# Side-chain changes at the interface of a minibinder and the putative nuclease YajD

## The starting design

The starting design was a 63-residue minibinder of three helices, set against the putative HNH nuclease YajD from Eubacteriales.

Target sequence: MALKKLCAKCGRIIDYGNRYCDRCQVIADKMKKDRSKNYNRNNRDKETQSFYNSSEWKAIVSVVKLRDQGLCLHCLSKNKLSYYNAIHHIEELKENKDKALDIDNLICLCRSCHAKIHSEYKTKNKSELQNKLRELVGGYNKVL

Starting binder sequence: MLLTPEQIRRIARNALENRIRVVRRMGRSKGDSEATIAEKVRESLREMISGVPEFREYYKEFQ

In silico complex, binder last:
Amino acid sequence: MALKKLCAKCGRIIDYGNRYCDRCQVIADKMKKDRSKNYNRNNRDKETQSFYNSSEWKAIVSVVKLRDQGLCLHCLSKNKLSYYNAIHHIEELKENKDKALDIDNLICLCRSCHAKIHSEYKTKNKSELQNKLRELVGGYNKVL
Amino acid sequence: MLLTPEQIRRIARNALENRIRVVRRMGRSKGDSEATIAEKVRESLREMISGVPEFREYYKEFQ
Repeated sequence: MALKKLCAKCGRIIDYGNRYCDRCQVIADKMKKDRSKNYNRNNRDKETQSFYNSSEWKAIVSVVKLRDQGLCLHCLSKNKLSYYNAIHHIEELKENKDKALDIDNLICLCRSCHAKIHSEYKTKNKSELQNKLRELVGGYNKVL
Repeated sequence: MLLTPEQIRRIARNALENRIRVVRRMGRSKGDSEATIAEKVRESLREMISGVPEFREYYKEFQ
């Protein structure tokens, strides 16, 4: 049985295993090439990509997922069960590389909370928010 | 530098206990019966294993 799917860009029916139809694949390849040139101008982006691909990072992700139950701890603190979307560095990778693999510096967040926290990290509220996130991680195991 | 298997087991056990505690507290806050709470606990643990398959090994310890 030949499986079919929709082109992710234009919606034309295509063979399973491809993301785009032939026309859209050409556009996607050109866009990818242009994006690659921009990123190659910044060696720090390559170091960041290497970190997230590392076996050490992947091992720590598994532990943090276990600790946080695969849930957003911010939502959990409000008695809501919401599945995580990302693991967030409380002190960001560029801010403190020594804590990059420290599970006490890592927290599972849903898409909504992660987006809001990233936005607030760009404000004067960052330090206060970091303290709140540390409390969520540190308080997770308390007996009530 | 990474955690030992024993440390990971302790983390998983604590997470399972915490999930049960949270689900029970939420159910009691809503006035659910103990039977309803028990079913919600079972459902929540199944969802936990589905989302974090690594829990399957540790879930048996609580059966």

Every structure and every effect on binding described here was predicted computationally, and none was measured.

The binder's L3 lay against target V63 and I103. Along helix 1, I8 met target V63, I11 rested on target L66 and R67, A15 touched target R67, and N18 adjoined target Y140. R19 hydrogen-bonded to target Q69, which M48 reached from helix 2. In the following loop, V52 leaned on target K65, while in helix 3, E54 and F55 covered target L66, with F55 extending to target Q69.

Each mutant was made from, and compared with, the incumbent, meaning the best design up to that point.

## Helices 2 and 3

With G51R, predicted binding improved. The helix 2 glycine had made no persistent contact, whereas arginine lay against target Y83. Binder E47 also began to touch that tyrosine and hydrogen-bond to it, so the gain probably came from drawing the ring into the interface. G51R was carried forward.

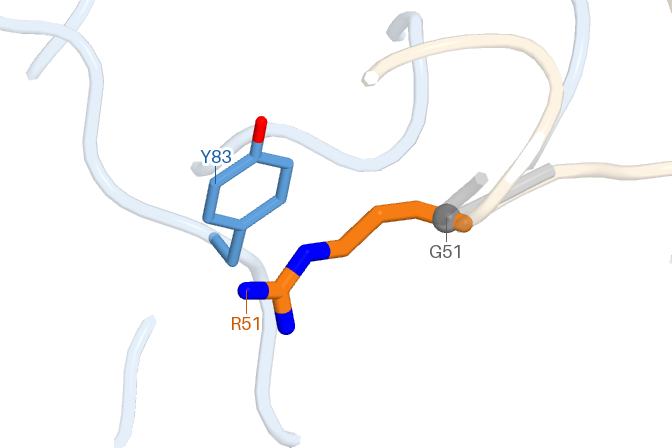
G51R beside target Y83, with the old residue in gray, the new side chain in orange and the target residue in blue. These views use one predicted model apiece and draw its polar contacts as dashes; some don't hold up in repeat predictions, and the text doesn't count them.

F55D read as a large loss in predicted affinity. Phenylalanine had covered target L66 and Q69, and with aspartate the binder could not be placed reliably. A short, charged side chain is presumably a poor replacement for a ring shielding a leucine.

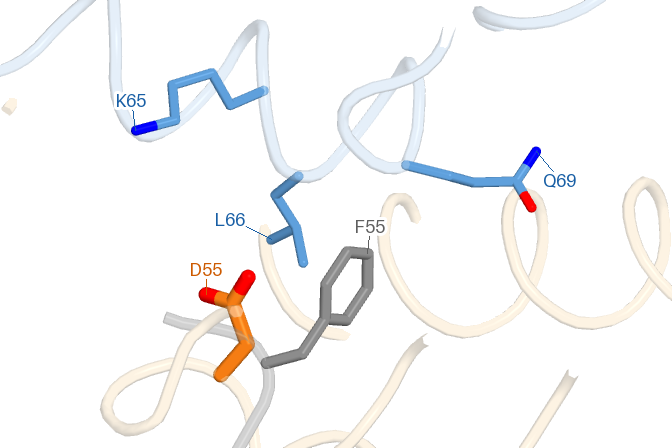
F55D with target K65, L66 and Q69.

The E47L form of the binder was predicted to grip the target less tightly. Leucine only grazed target Y83 and could not reproduce the glutamate's hydrogen bond, which suggested that the tyrosine was better served by a polar partner here. Binder R19 also lost touch with target L71.

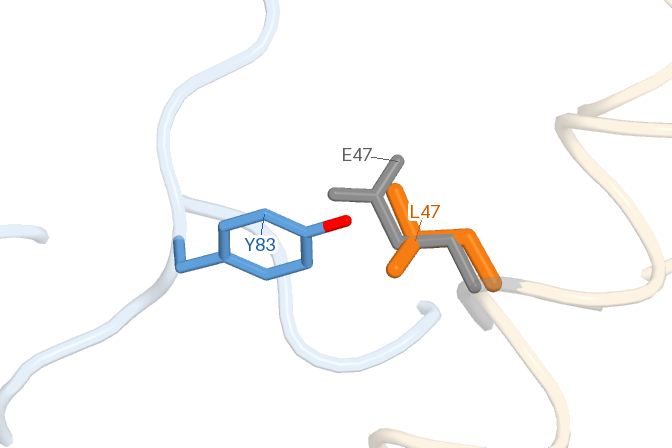
E47L with target Y83.

## The target loop from N79 to Y83

In the case of S29E, modelled binding improved. Serine, late in helix 1, had no lasting contact, while glutamate formed a hydrogen bond to target N79. The longer side chain probably spanned a gap that serine could not. S29E joined G51R in the incumbent.

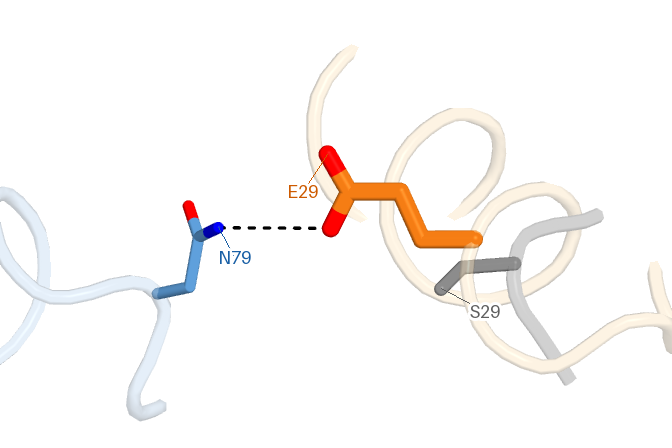
S29E with target N79.

The prediction for M26Y was a loss in affinity. Methionine had lain across target N79, K80 and L81, but tyrosine kept only N79. A flexible chain seemed to follow this loop better than a rigid ring.

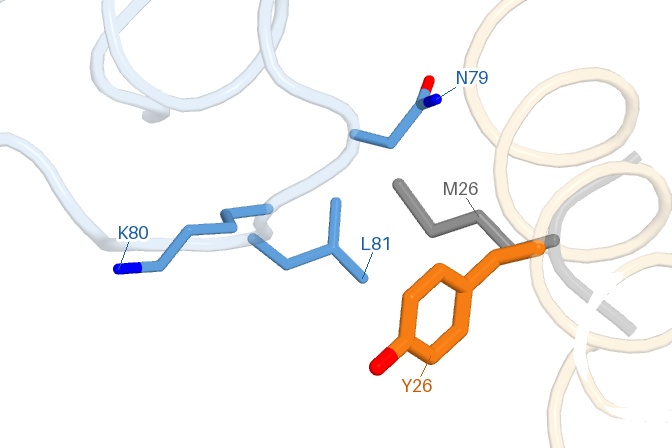
M26Y with target N79, K80 and L81.

The R51S mutant was expected to hold the target less tightly. Serine still touched target Y83, but binder E47 no longer rested against the ring. Binder R19 and M26 also parted from target L71 and L81, respectively, although V52 gained target L66. The long arginine may have helped to seat the wider interface.

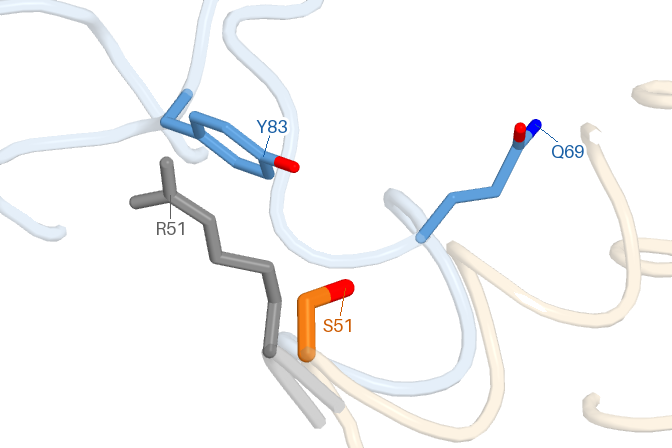
R51S with target Q69 and Y83.

With S44A, computed binding suffered. The helix 2 serine had only brushed target L81, and alanine made no regular contact. Elsewhere, binder A15 left target R67, and R19 lost its hydrogen bonds to target Q69, including that to the backbone. The serine hydroxyl may therefore have supported the binding geometry indirectly.

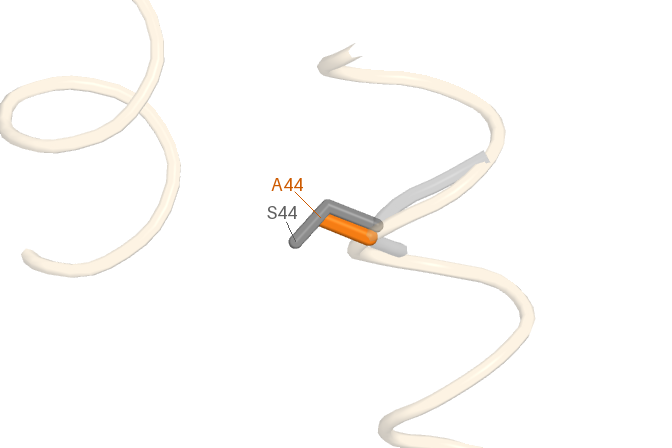
S44A, with the old binder laid onto the new pose and no target residue near enough to draw.

R25H pointed to a large drop in predicted affinity. Arginine had hydrogen-bonded from helix 1 to target N79, whereas histidine found no stable partner, probably because it was too short to reach the amide. The contact between binder A15 and target R67 also disappeared.

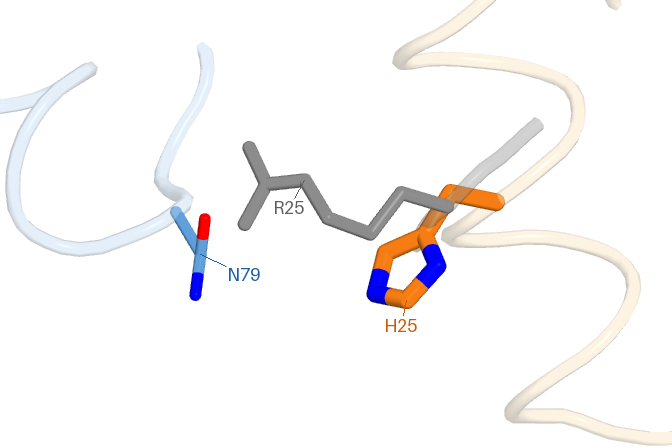
R25H with target N79.

## Around target Q69 and the C-terminal segment

The A15Q form gripped the target less tightly in the prediction. Glutamine kept alanine's contact with target R67, touched target Q69, and added hydrogen bonds to Q69 and the R67 backbone. However, binder R19 lost its bond to the target Q69 backbone and its close fit against Q69 and L71. The new bonds apparently came at the expense of a better-placed neighbour.

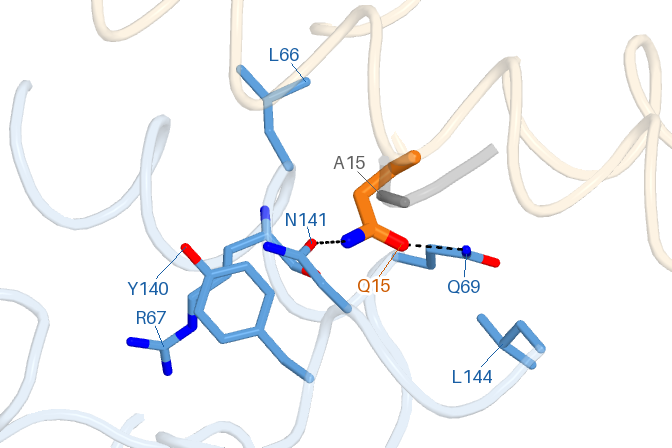
A15Q with target L66, R67, Q69, Y140, N141 and L144.

As for F55Y, predicted binding suffered. Tyrosine preserved the ring's contacts with target L66 and Q69 and added a hydrogen bond to the L66 backbone. These contacts did not explain the loss, although the cost of stripping water from a hydroxyl might. As with aspartate, added polarity here was disfavoured.

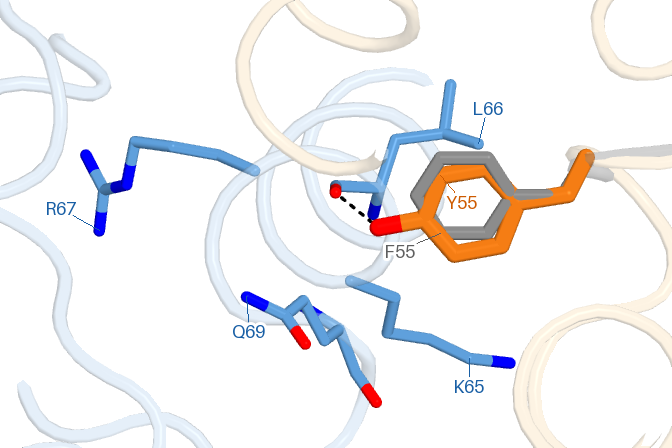
F55Y with target K65, L66, R67 and Q69, the old binder laid onto the new pose.

N18E read as a large gain in predicted affinity. Both asparagine and glutamate only skimmed target Q69 and Y140, while binder A15 and E47 ceased to lie closely against target R67 and Y83, respectively. The contacts thus did not account for the gain. Longer-range attraction to basic target residues such as R67 was one possible cause. N18E was retained alongside G51R and S29E.

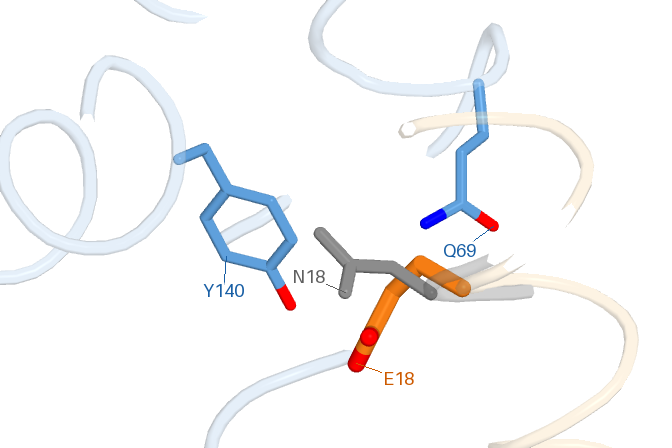
N18E with target Q69 and Y140.

The N14D mutant was predicted to hold the target far less tightly. Asparagine had rested on target V143, but aspartate did not, and binder Q7 lost target L144, although E47 settled back against target Y83. A negative charge, favoured one helical turn away, seemed ill suited to the target's hydrophobic tail.

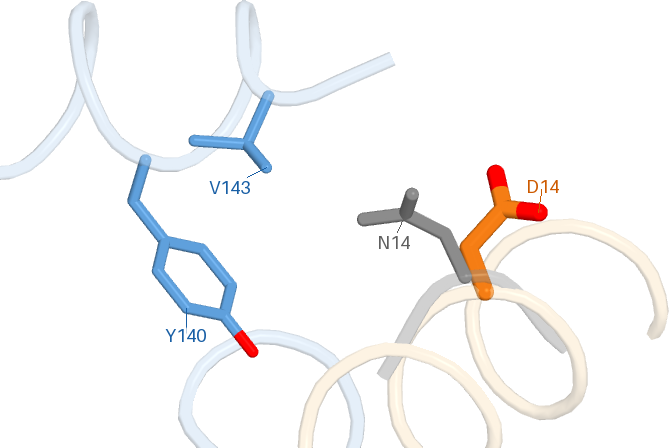
N14D with target Y140 and V143.

With E17Q, modelled binding was essentially unaffected. Neither glutamate nor glutamine engaged the target consistently, so the charge at this helix 1 position appeared to matter little. The incumbent kept E17.

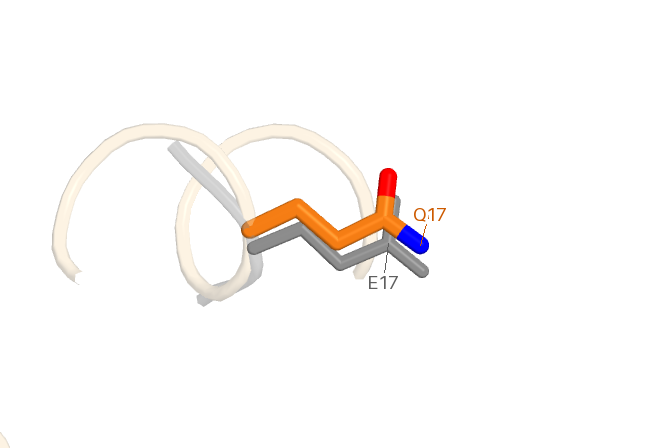
E17Q, with no target residue near enough to draw.

## The target helix around V63 and K65

The prediction for V52A was a large loss in affinity. Valine had leaned on target K65, and alanine no longer did. Binder E54 also lost its hydrogen bond and contact with target S62. The branched valine probably both filled space beside the lysine and positioned the start of helix 3.

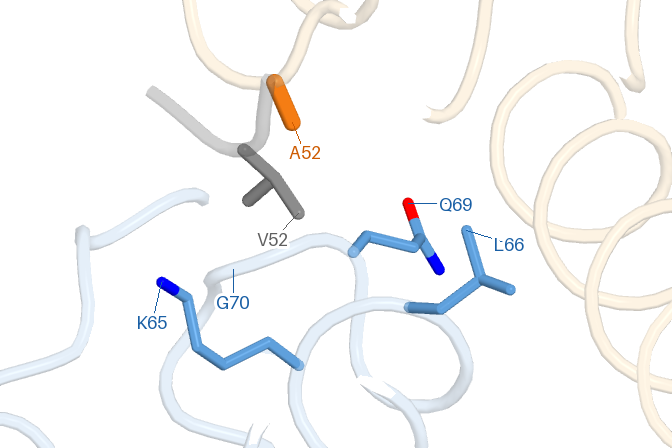
V52A with target K65, L66, Q69 and G70.

The I8L form was expected to grip less tightly. Leucine touched target V63, as isoleucine had, but binder A12 lost its contact with target L66. Since the two side chains are isomers, the cause was probably shape, with the shifted branch altering how helix 1 settled.

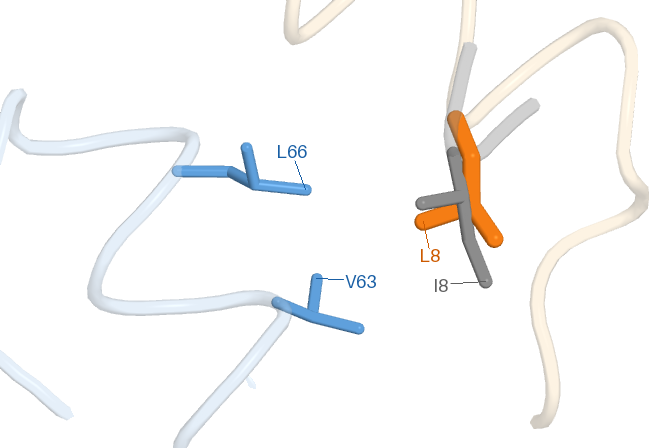
I8L with target V63 and L66.

## Helix 1 beside target K80

In the case of M26R, predicted binding suffered greatly. Of methionine's contacts with target N79, K80 and L81, arginine kept only L81, and binder R25 and E29 both lost their hydrogen bonds to target N79. Binder Q7 also left target L144, while E47 regained its fit against target Y83. A positive charge near target K80 may have compounded a poor fit like that of tyrosine.

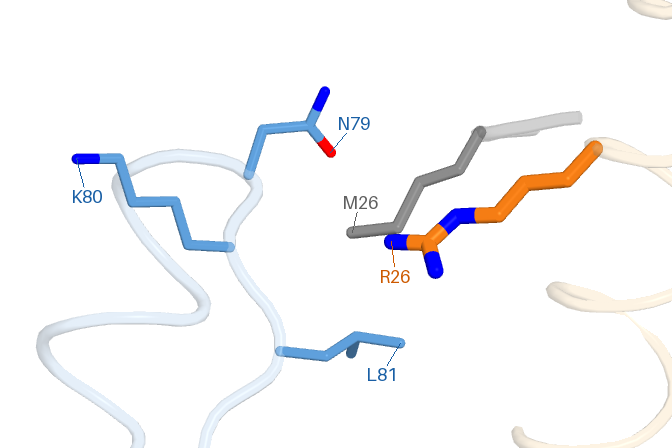
M26R with target N79, K80 and L81.

## The interface as a whole

The best design was G51R+S29E+N18E. It was predicted to bind far better than the starting design, and its interface was modelled with confidence.

Final binder sequence: MLLTPEQIRRIARNALEERIRVVRRMGREKGDSEATIAEKVRESLREMISRVPEFREYYKEFQ

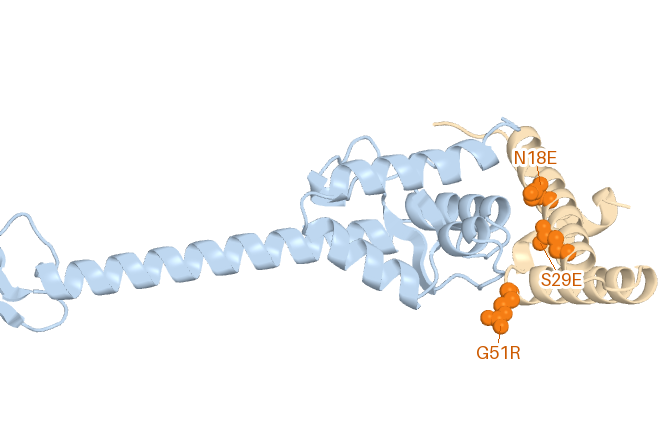
The final complex, with the target in pale blue, the binder in pale orange and the side chains that differ from the start as orange spheres.

The predictions favoured a closely fitted nonpolar surface over target V63, K65 and L66, supplied by binder L3, I8, I11, A12, V52, F55 and Y58. Isoleucine was preferred at position 8, valine at 52 and phenylalanine at 55. At the edge of this patch, E54 hydrogen-bonded to target S62 and formed a salt bridge with target K65.

The target's loops were best served by long polar side chains: R19 for target Q69, R25 and E29 for target N79, and E47 and R51 for target Y83. Among them, the flexible, uncharged M26 covered target N79 to L81. The predictions also favoured a neutral N14 beside target V143 and, for less evident reasons, glutamate at binder position 18 and serine at 44.

The changes to avoid, on these predictions, were introducing acid at binder position 14 or 55, placing arginine or tyrosine at 26, shortening the side chain at 25, 51 or 52, and removing the hydrogen-bond acceptor at 47. Extra hydrogen bonds were not sufficient in themselves, since those added at 15 and 55 both came with weaker predicted binding.